# Editing a minibinder against a gammaproteobacterial thioredoxin-like fold protein

The target was a thioredoxin-like fold domain-containing protein from Gammaproteobacteria.

Target sequence: MVKQAFKFITGGLLLLWLLGQGAAGAGTRPEVQEVQSLEQATREAAERGLPLLLAFSSHHCTYCEQVEQNFLVPMLISGDYENRVLIRKLNIDAGVMVGDLHGEIRPARRIADEYDVDMTPTLLFLGPDGKELADRIVGLLTPDFYGGYIDRGIDTANAALGQ

Starting binder: DDRFEFYPNADVFAALRSPELGAEVEIYYDPEAKTYSVYILLGEEIVGAFQTRSLRSMLRKVRRFLRELNGEFEIETPDPVNAELLEAVLAE

The predicted pose of the binder on its target:
């Protein structure tokens, strides 16, 4: 059921909008952006006054896709989080290279090691200096409550930033 | 459908089952990725999942979860070494 009560939008125009995906580029639906540089992601979050939610993922991680599609993407689509958190993902597979907090290109696994992240999915709530502002979420546990854990992490991180 | 068919290229490390709780922990190892995948089920619902390359971290997190459930779990595994590892972890 459409919460916006736009029946022809949900029936016809939403379908046409969805079928037009990619014609206007990949940006017709929000996607969780993959981190290319942690320094750039933390700087963007700082410029917007937001904590960074960083999701560590892997192509070998079956439930990493569930976290993204069932929790993070809906947060982007809703728009309710646009002024509360910057959301990014970091793939830790072999061969993935990412800029660290100093802008140096390094294997993503090394960044995960520096954060003591050895399980996926893992969600970190980071401040402008790359330090954790709230308790991390390790694994997908109790999916019915998982969205609440994310909201609590975001609220705690914003309180730490004075917001 | 057999849940083990979800991961046709991964080896079964072990399954831990509590018929009383209707709970199951399924552990797989993908030798190509060198990664353990763990799935926690209550009834037919998956209520937890995680993946790690570390045997030690996997065993530690499984133990914590089993202790929170506070039940008796039966171990099923194709490899008696895995049973010994899990029994040792559960005895801690």

All structures and binding outcomes here were computed, and none was measured.

## Trial 1: V47I + K61F

Binder V47 made a backbone hydrogen bond with target T142, and binder K61 lay against target M119. The edited binder was predicted to rank alongside the incumbent, the starting design, which stayed. I47 kept the bond, and F61 added target V138 and L141, but this extra hydrophobic contact brought no evident benefit.

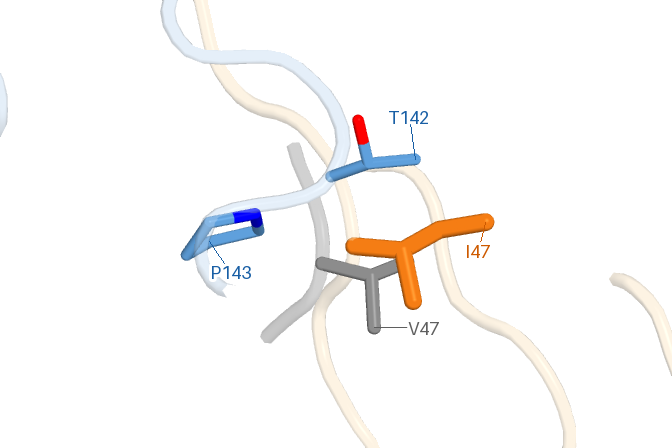
V47I beside target T142 and P143, with the old side chain gray, the new one orange and target residues blue. Here and below, any dashes link polar atoms that lie close in one sampled model; the text counts only contacts that most of the models share.

## Trial 2: A33V + F50R

Binder A33 touched target H60, and binder F50 rested on target M119. The pair gave a weaker predicted binder, with no reliable pose. A charged arginine may have suited the methionine surface poorly, though the valine could also have been responsible.

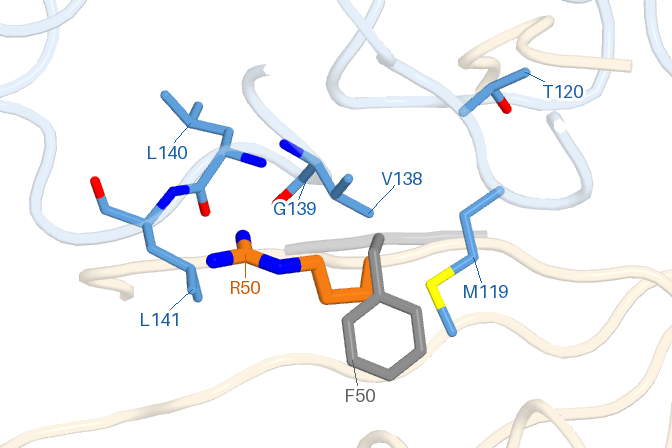
F50R, overlaid on the earlier pose, near target M119, T120 and V138 to L141.

## Trial 3: Y7F + A49V

Binder Y7 contacted target T62, while binder A49 sat against target Y63 and paired its backbone with target L140. The prediction placed this variant below the incumbent. Its position on the target was uncertain, so crowding by the branched valine was only one possible explanation.

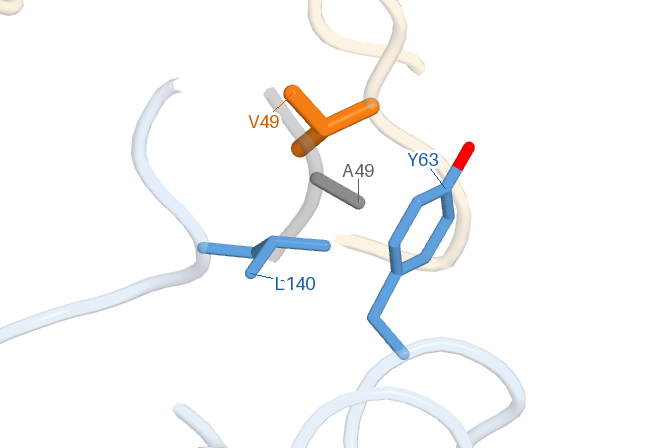
A49V with target Y63 and L140.

## Trial 4: I46F

Binder I46, on strand 4, only grazed target Y63 and P143. By the model's reckoning, phenylalanine made a weaker binder. No convincing pose emerged, and the ring may have been the wrong shape for this spot.

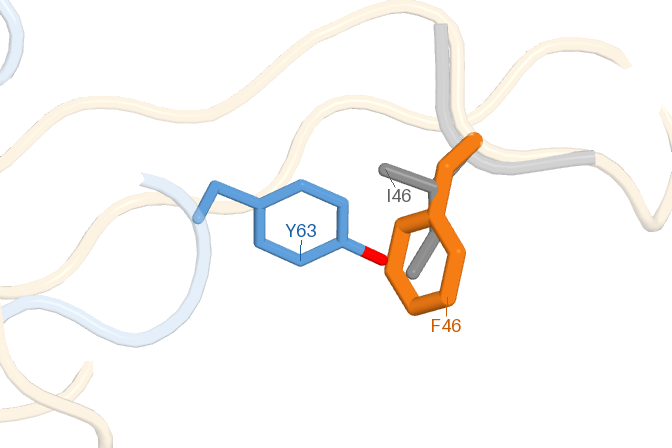
I46F, overlaid on the earlier pose, near target Y63.

## Trial 5: I46Y

The same isoleucine, lightly touching target Y63 and P143, became tyrosine. Predicted affinity fell, again without a dependable pose. With or without a hydroxyl, an aromatic ring seemed poorly accommodated here.

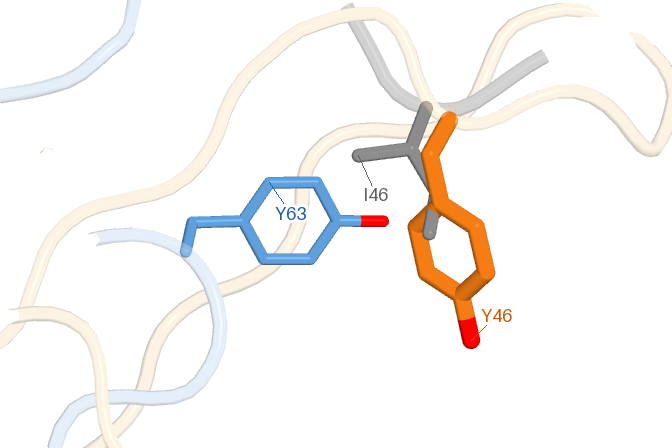
I46Y, overlaid on the earlier pose, near target Y63.

## Trial 6: Y39E

Binder Y39, on strand 3, leaned against target Y63. With glutamate, the modelled association was stronger, and this variant became the incumbent. E39 kept the packing and added a hydrogen bond to Y63. A carboxylate is a good acceptor for a tyrosine hydroxyl, which probably explained the gain.

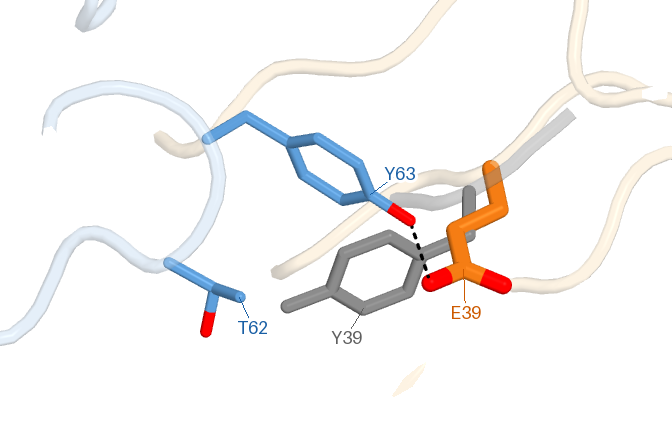
Y39E with target T62 and Y63.

## Trial 7: R53H

Binder R53, in a loop, lay against target R109, bringing like charges together. The histidine variant was expected to rank level with the incumbent and was not kept. H53 retained the packing and replaced the repulsion with a hydrogen bond, so the contacts did not explain the lack of gain.

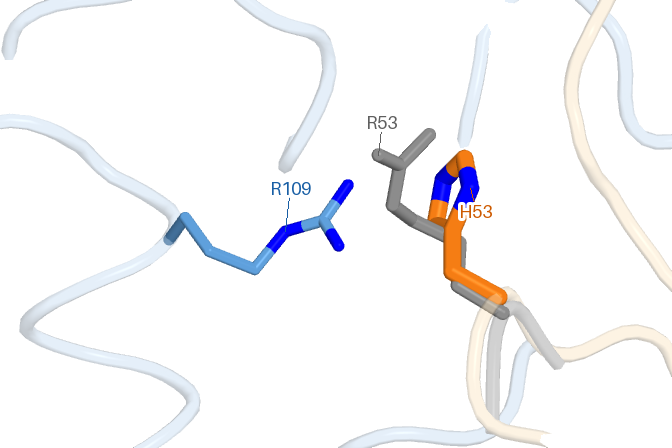
R53H with target R109.

## Trial 8: K61R

Binder K61 reached from helix 1 to target M119. Arginine gave a comparable predicted binder, and lysine stayed. R61 also touched target V138, but as with phenylalanine, wider contact here seemed to matter little.

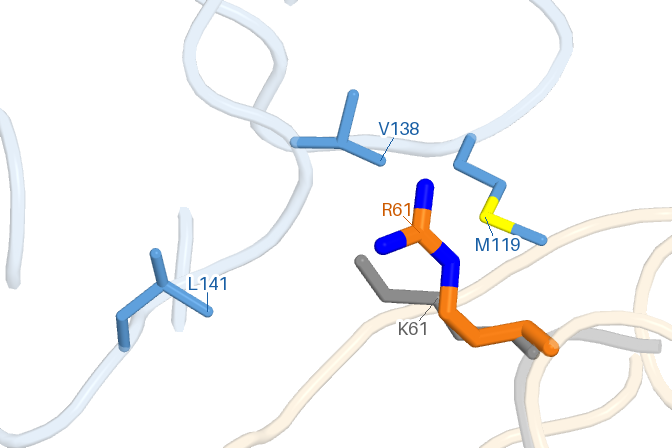
K61R with target M119, V138 and L141.

## Trial 9: S54A

Binder S54, in a loop, just brushed target D118. The prediction put alanine level with the incumbent, which stood. A54 settled against D118, and binder K61 reached target V138. The serine hydroxyl apparently contributed little.

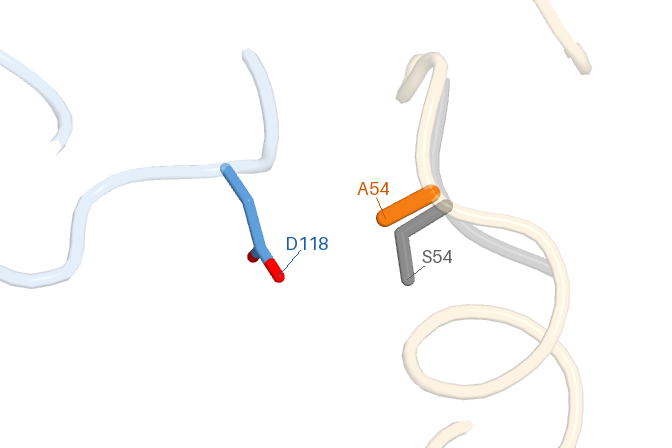
S54A with target D118.

## Trial 10: T52S + S57A

Binder T52 hydrogen-bonded to the backbone of target D118 and touched target M119, while binder S57 also hydrogen-bonded to D118. The model judged the variant a weaker binder. S52 preserved both contacts, but A57 could only rest against the aspartate. The lost hydrogen bond was the likelier cause, although neither edit was tried alone.

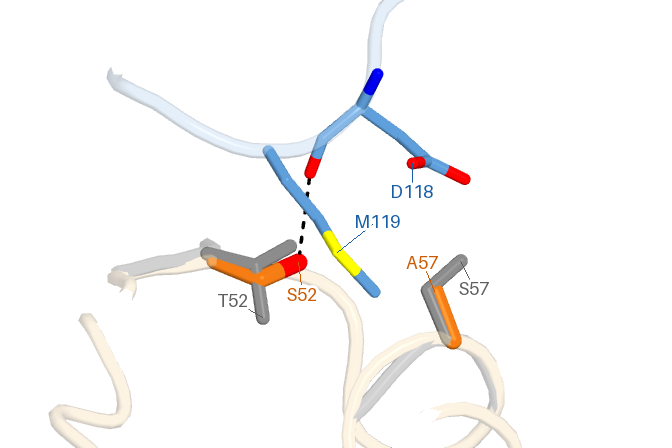
T52S + S57A with target D118 and M119, the old binder overlaid on the new pose.

## Trial 11: A15V + G48N

Binder A15, on strand 1, had no lasting target contact, and binder G48 skimmed target L140, L141 and T142. Predicted affinity rose, and both edits entered the incumbent. V15 still made no steady contact, whereas N48 packed against L141, perhaps filling space that glycine left empty.

Binder Q51 also gained contact with target Y63, binder R53 no longer sat close to the charge of target R109, and binder V47 lost its bond with T142. The gain could not be assigned to either edit.

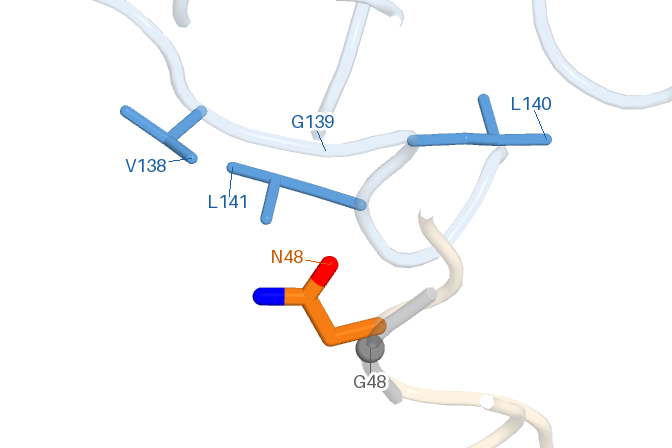
G48N with target V138 to L141, the old binder overlaid on the new pose.

## Trial 12: N48I + A49V

Binder N48 lay against target L141, and binder A49 touched target Y63 while pairing with the target L140 backbone. The modelled association was far weaker. Those contacts survived, V49 added packing on L140, and binder V47 regained its bond with target T142. However, binder Q51 lost its hydrogen bonds to the backbone of target H60 and C61. Adjacent branched side chains may have shifted how the strand sat.

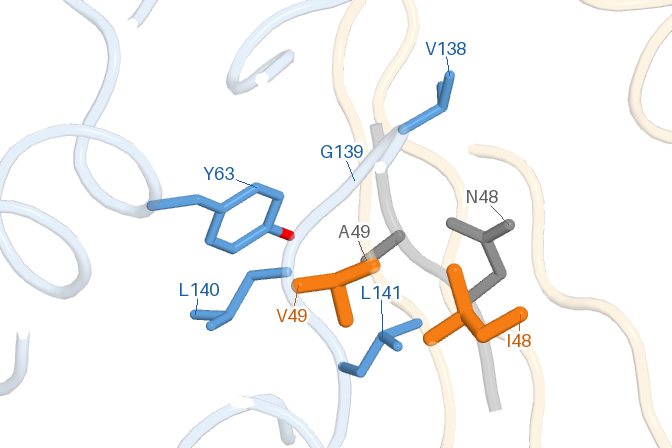
N48I + A49V with target Y63 and V138 to L141.

## Trial 13: A33V + F50Q

Binder A33 touched target H60, and binder F50 covered target M119. This variant was predicted to rank below the incumbent. V33 kept its contact, Q50 extended to target V138 and G139, and binder S57 packed against target D118, but binder Q51 lost the same bonds as in trial 12. A polar amide may have covered the methionine less well, though A33V, shared with trial 2, remained a suspect.

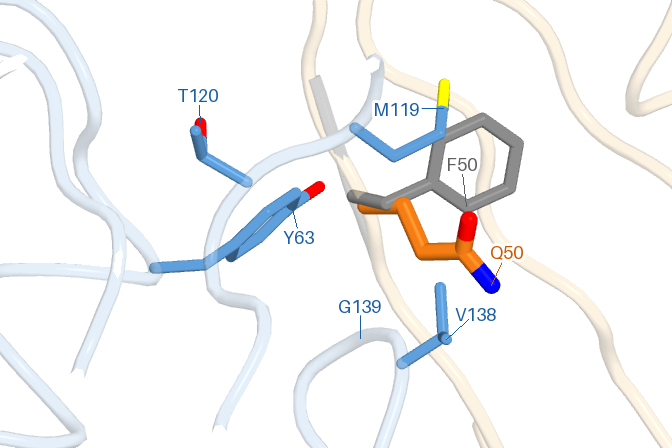
F50Q with target Y63, M119, T120, V138 and G139.

## Trial 14: Y7H + L41Y

Binder Y7 by now only grazed target Y63, and binder L41, on strand 3, had no persistent target contact. The pair gave a stronger predicted binder and was carried forward. Neither new residue gained contact, so the effect was probably indirect.

Binder S37 met Y63, and the binder I46 backbone hydrogen-bonded to target T142. Binder A33 left target H60, and binder Q51 lost its bonds to target H60 and C61, so losing these alone was unlikely to explain trials 12 and 13.

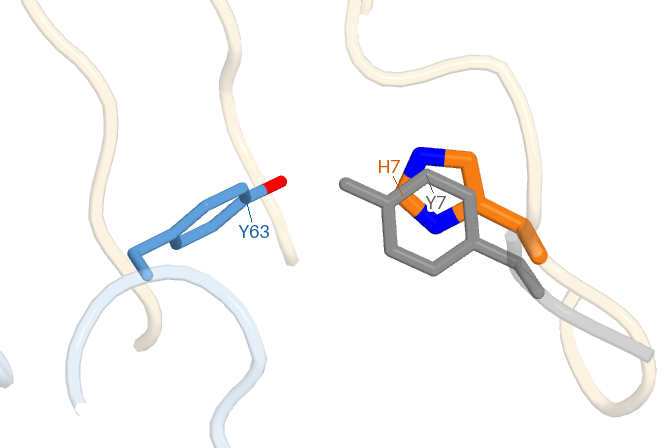
Y7H with target Y63.

## Trial 15: A49S + F50E

Binder A49 contacted target Y63 and the L140 backbone, and binder F50 lay on target M119. The prediction placed the variant far below the incumbent. S49 kept its contacts, E50 spread to target V138 and G139, and binder S57 and R60 met target D118, the latter through a salt bridge. However, binder I46 lost its bond to target T142, and binder K61 left M119. Placing polar groups, especially a carboxylate, against a largely nonpolar patch probably cost more than the salt bridge returned.

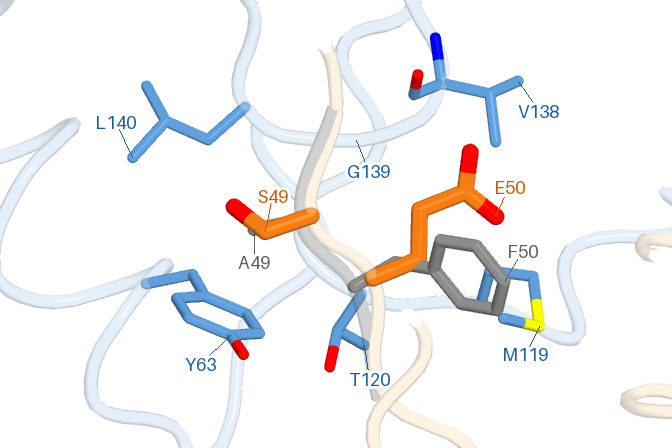
A49S + F50E with target Y63, M119, T120 and V138 to L140.

## Trial 16: A33L

Binder A33, in a loop, no longer touched the target consistently. By the model's reckoning, leucine made a stronger binder, which became the incumbent. L33 restored packing against target H60, probably because its longer side chain spanned the gap. Valine had also reached H60, but was only tried alongside edits at position 50.

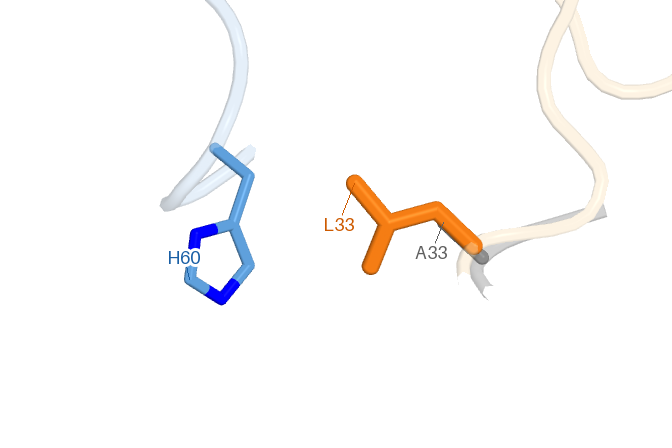
A33L with target H60.

## Trial 17: A49I + S57N

Binder A49 sat against target Y63 and paired with target L140, while binder S57 hydrogen-bonded to target D118. Predicted affinity dropped steeply, and the incumbent stayed. Both residues kept their contacts, with I49 adding packing on L140 and N57 on D118. The contacts did not explain the fall, though isoleucine may have crowded the paired strands.

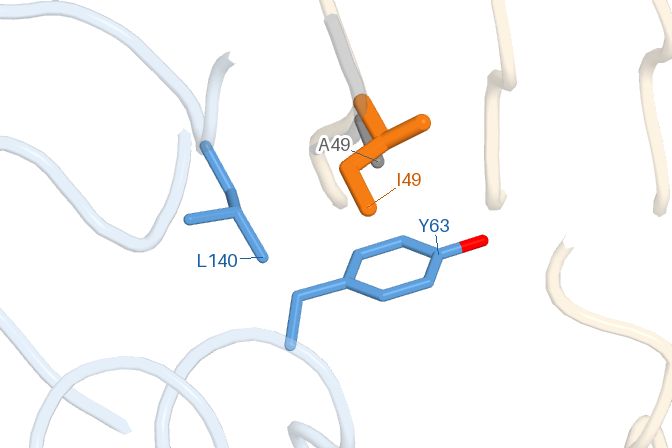
A49I with target Y63 and L140.

## The final design

The best design came from trial 16 and carried Y7H + A15V + A33L + Y39E + L41Y + G48N. It was predicted to bind far better than the start, with a confidently modelled interface.

Final binder: DDRFEFHPNADVFAVLRSPELGAEVEIYYDPELKTYSVEIYLGEEIVNAFQTRSLRSMLRKVRRFLRELNGEFEIETPDPVNAELLEAVLAE

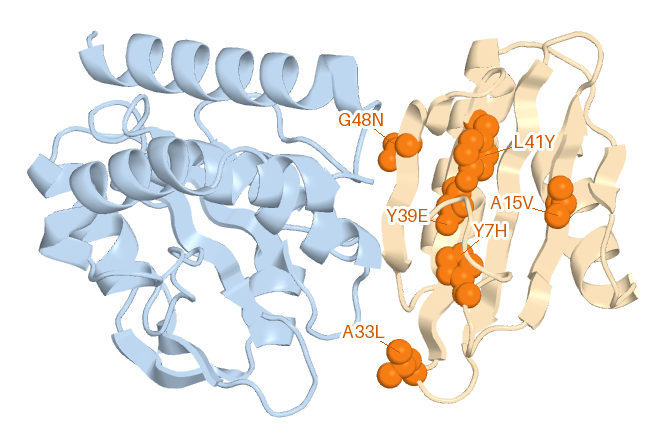
The final complex, with the target pale blue, the binder pale orange and side chains that differ from the start as orange spheres.

## What this target wants from a binder

The predictions favored a strand laid along the target's loops. Binder A49 and Q51 paired backbones with target L140 and T120, the binder I46 backbone bonded to target T142, and binder N48 and T52 bonded to the backbone of target V138 and D118.

Around that strand, they favored a hydrogen-bond acceptor at binder 39 for target Y63 and a long aliphatic side chain at binder 33 for target H60, each supported by a single edit. Evidence from paired edits pointed to alanine at binder 49, phenylalanine at 50 over target M119, asparagine at 48 against target L141, and serine at 57 for target D118. Binder positions 53, 54 and 61 tolerated the changes tried.

The predictions disfavored aromatic rings at binder 46. Every variant with a larger or polar residue at 49, or a polar or charged one at 50, also fared worse, even when it gained contacts, although each carried a second edit.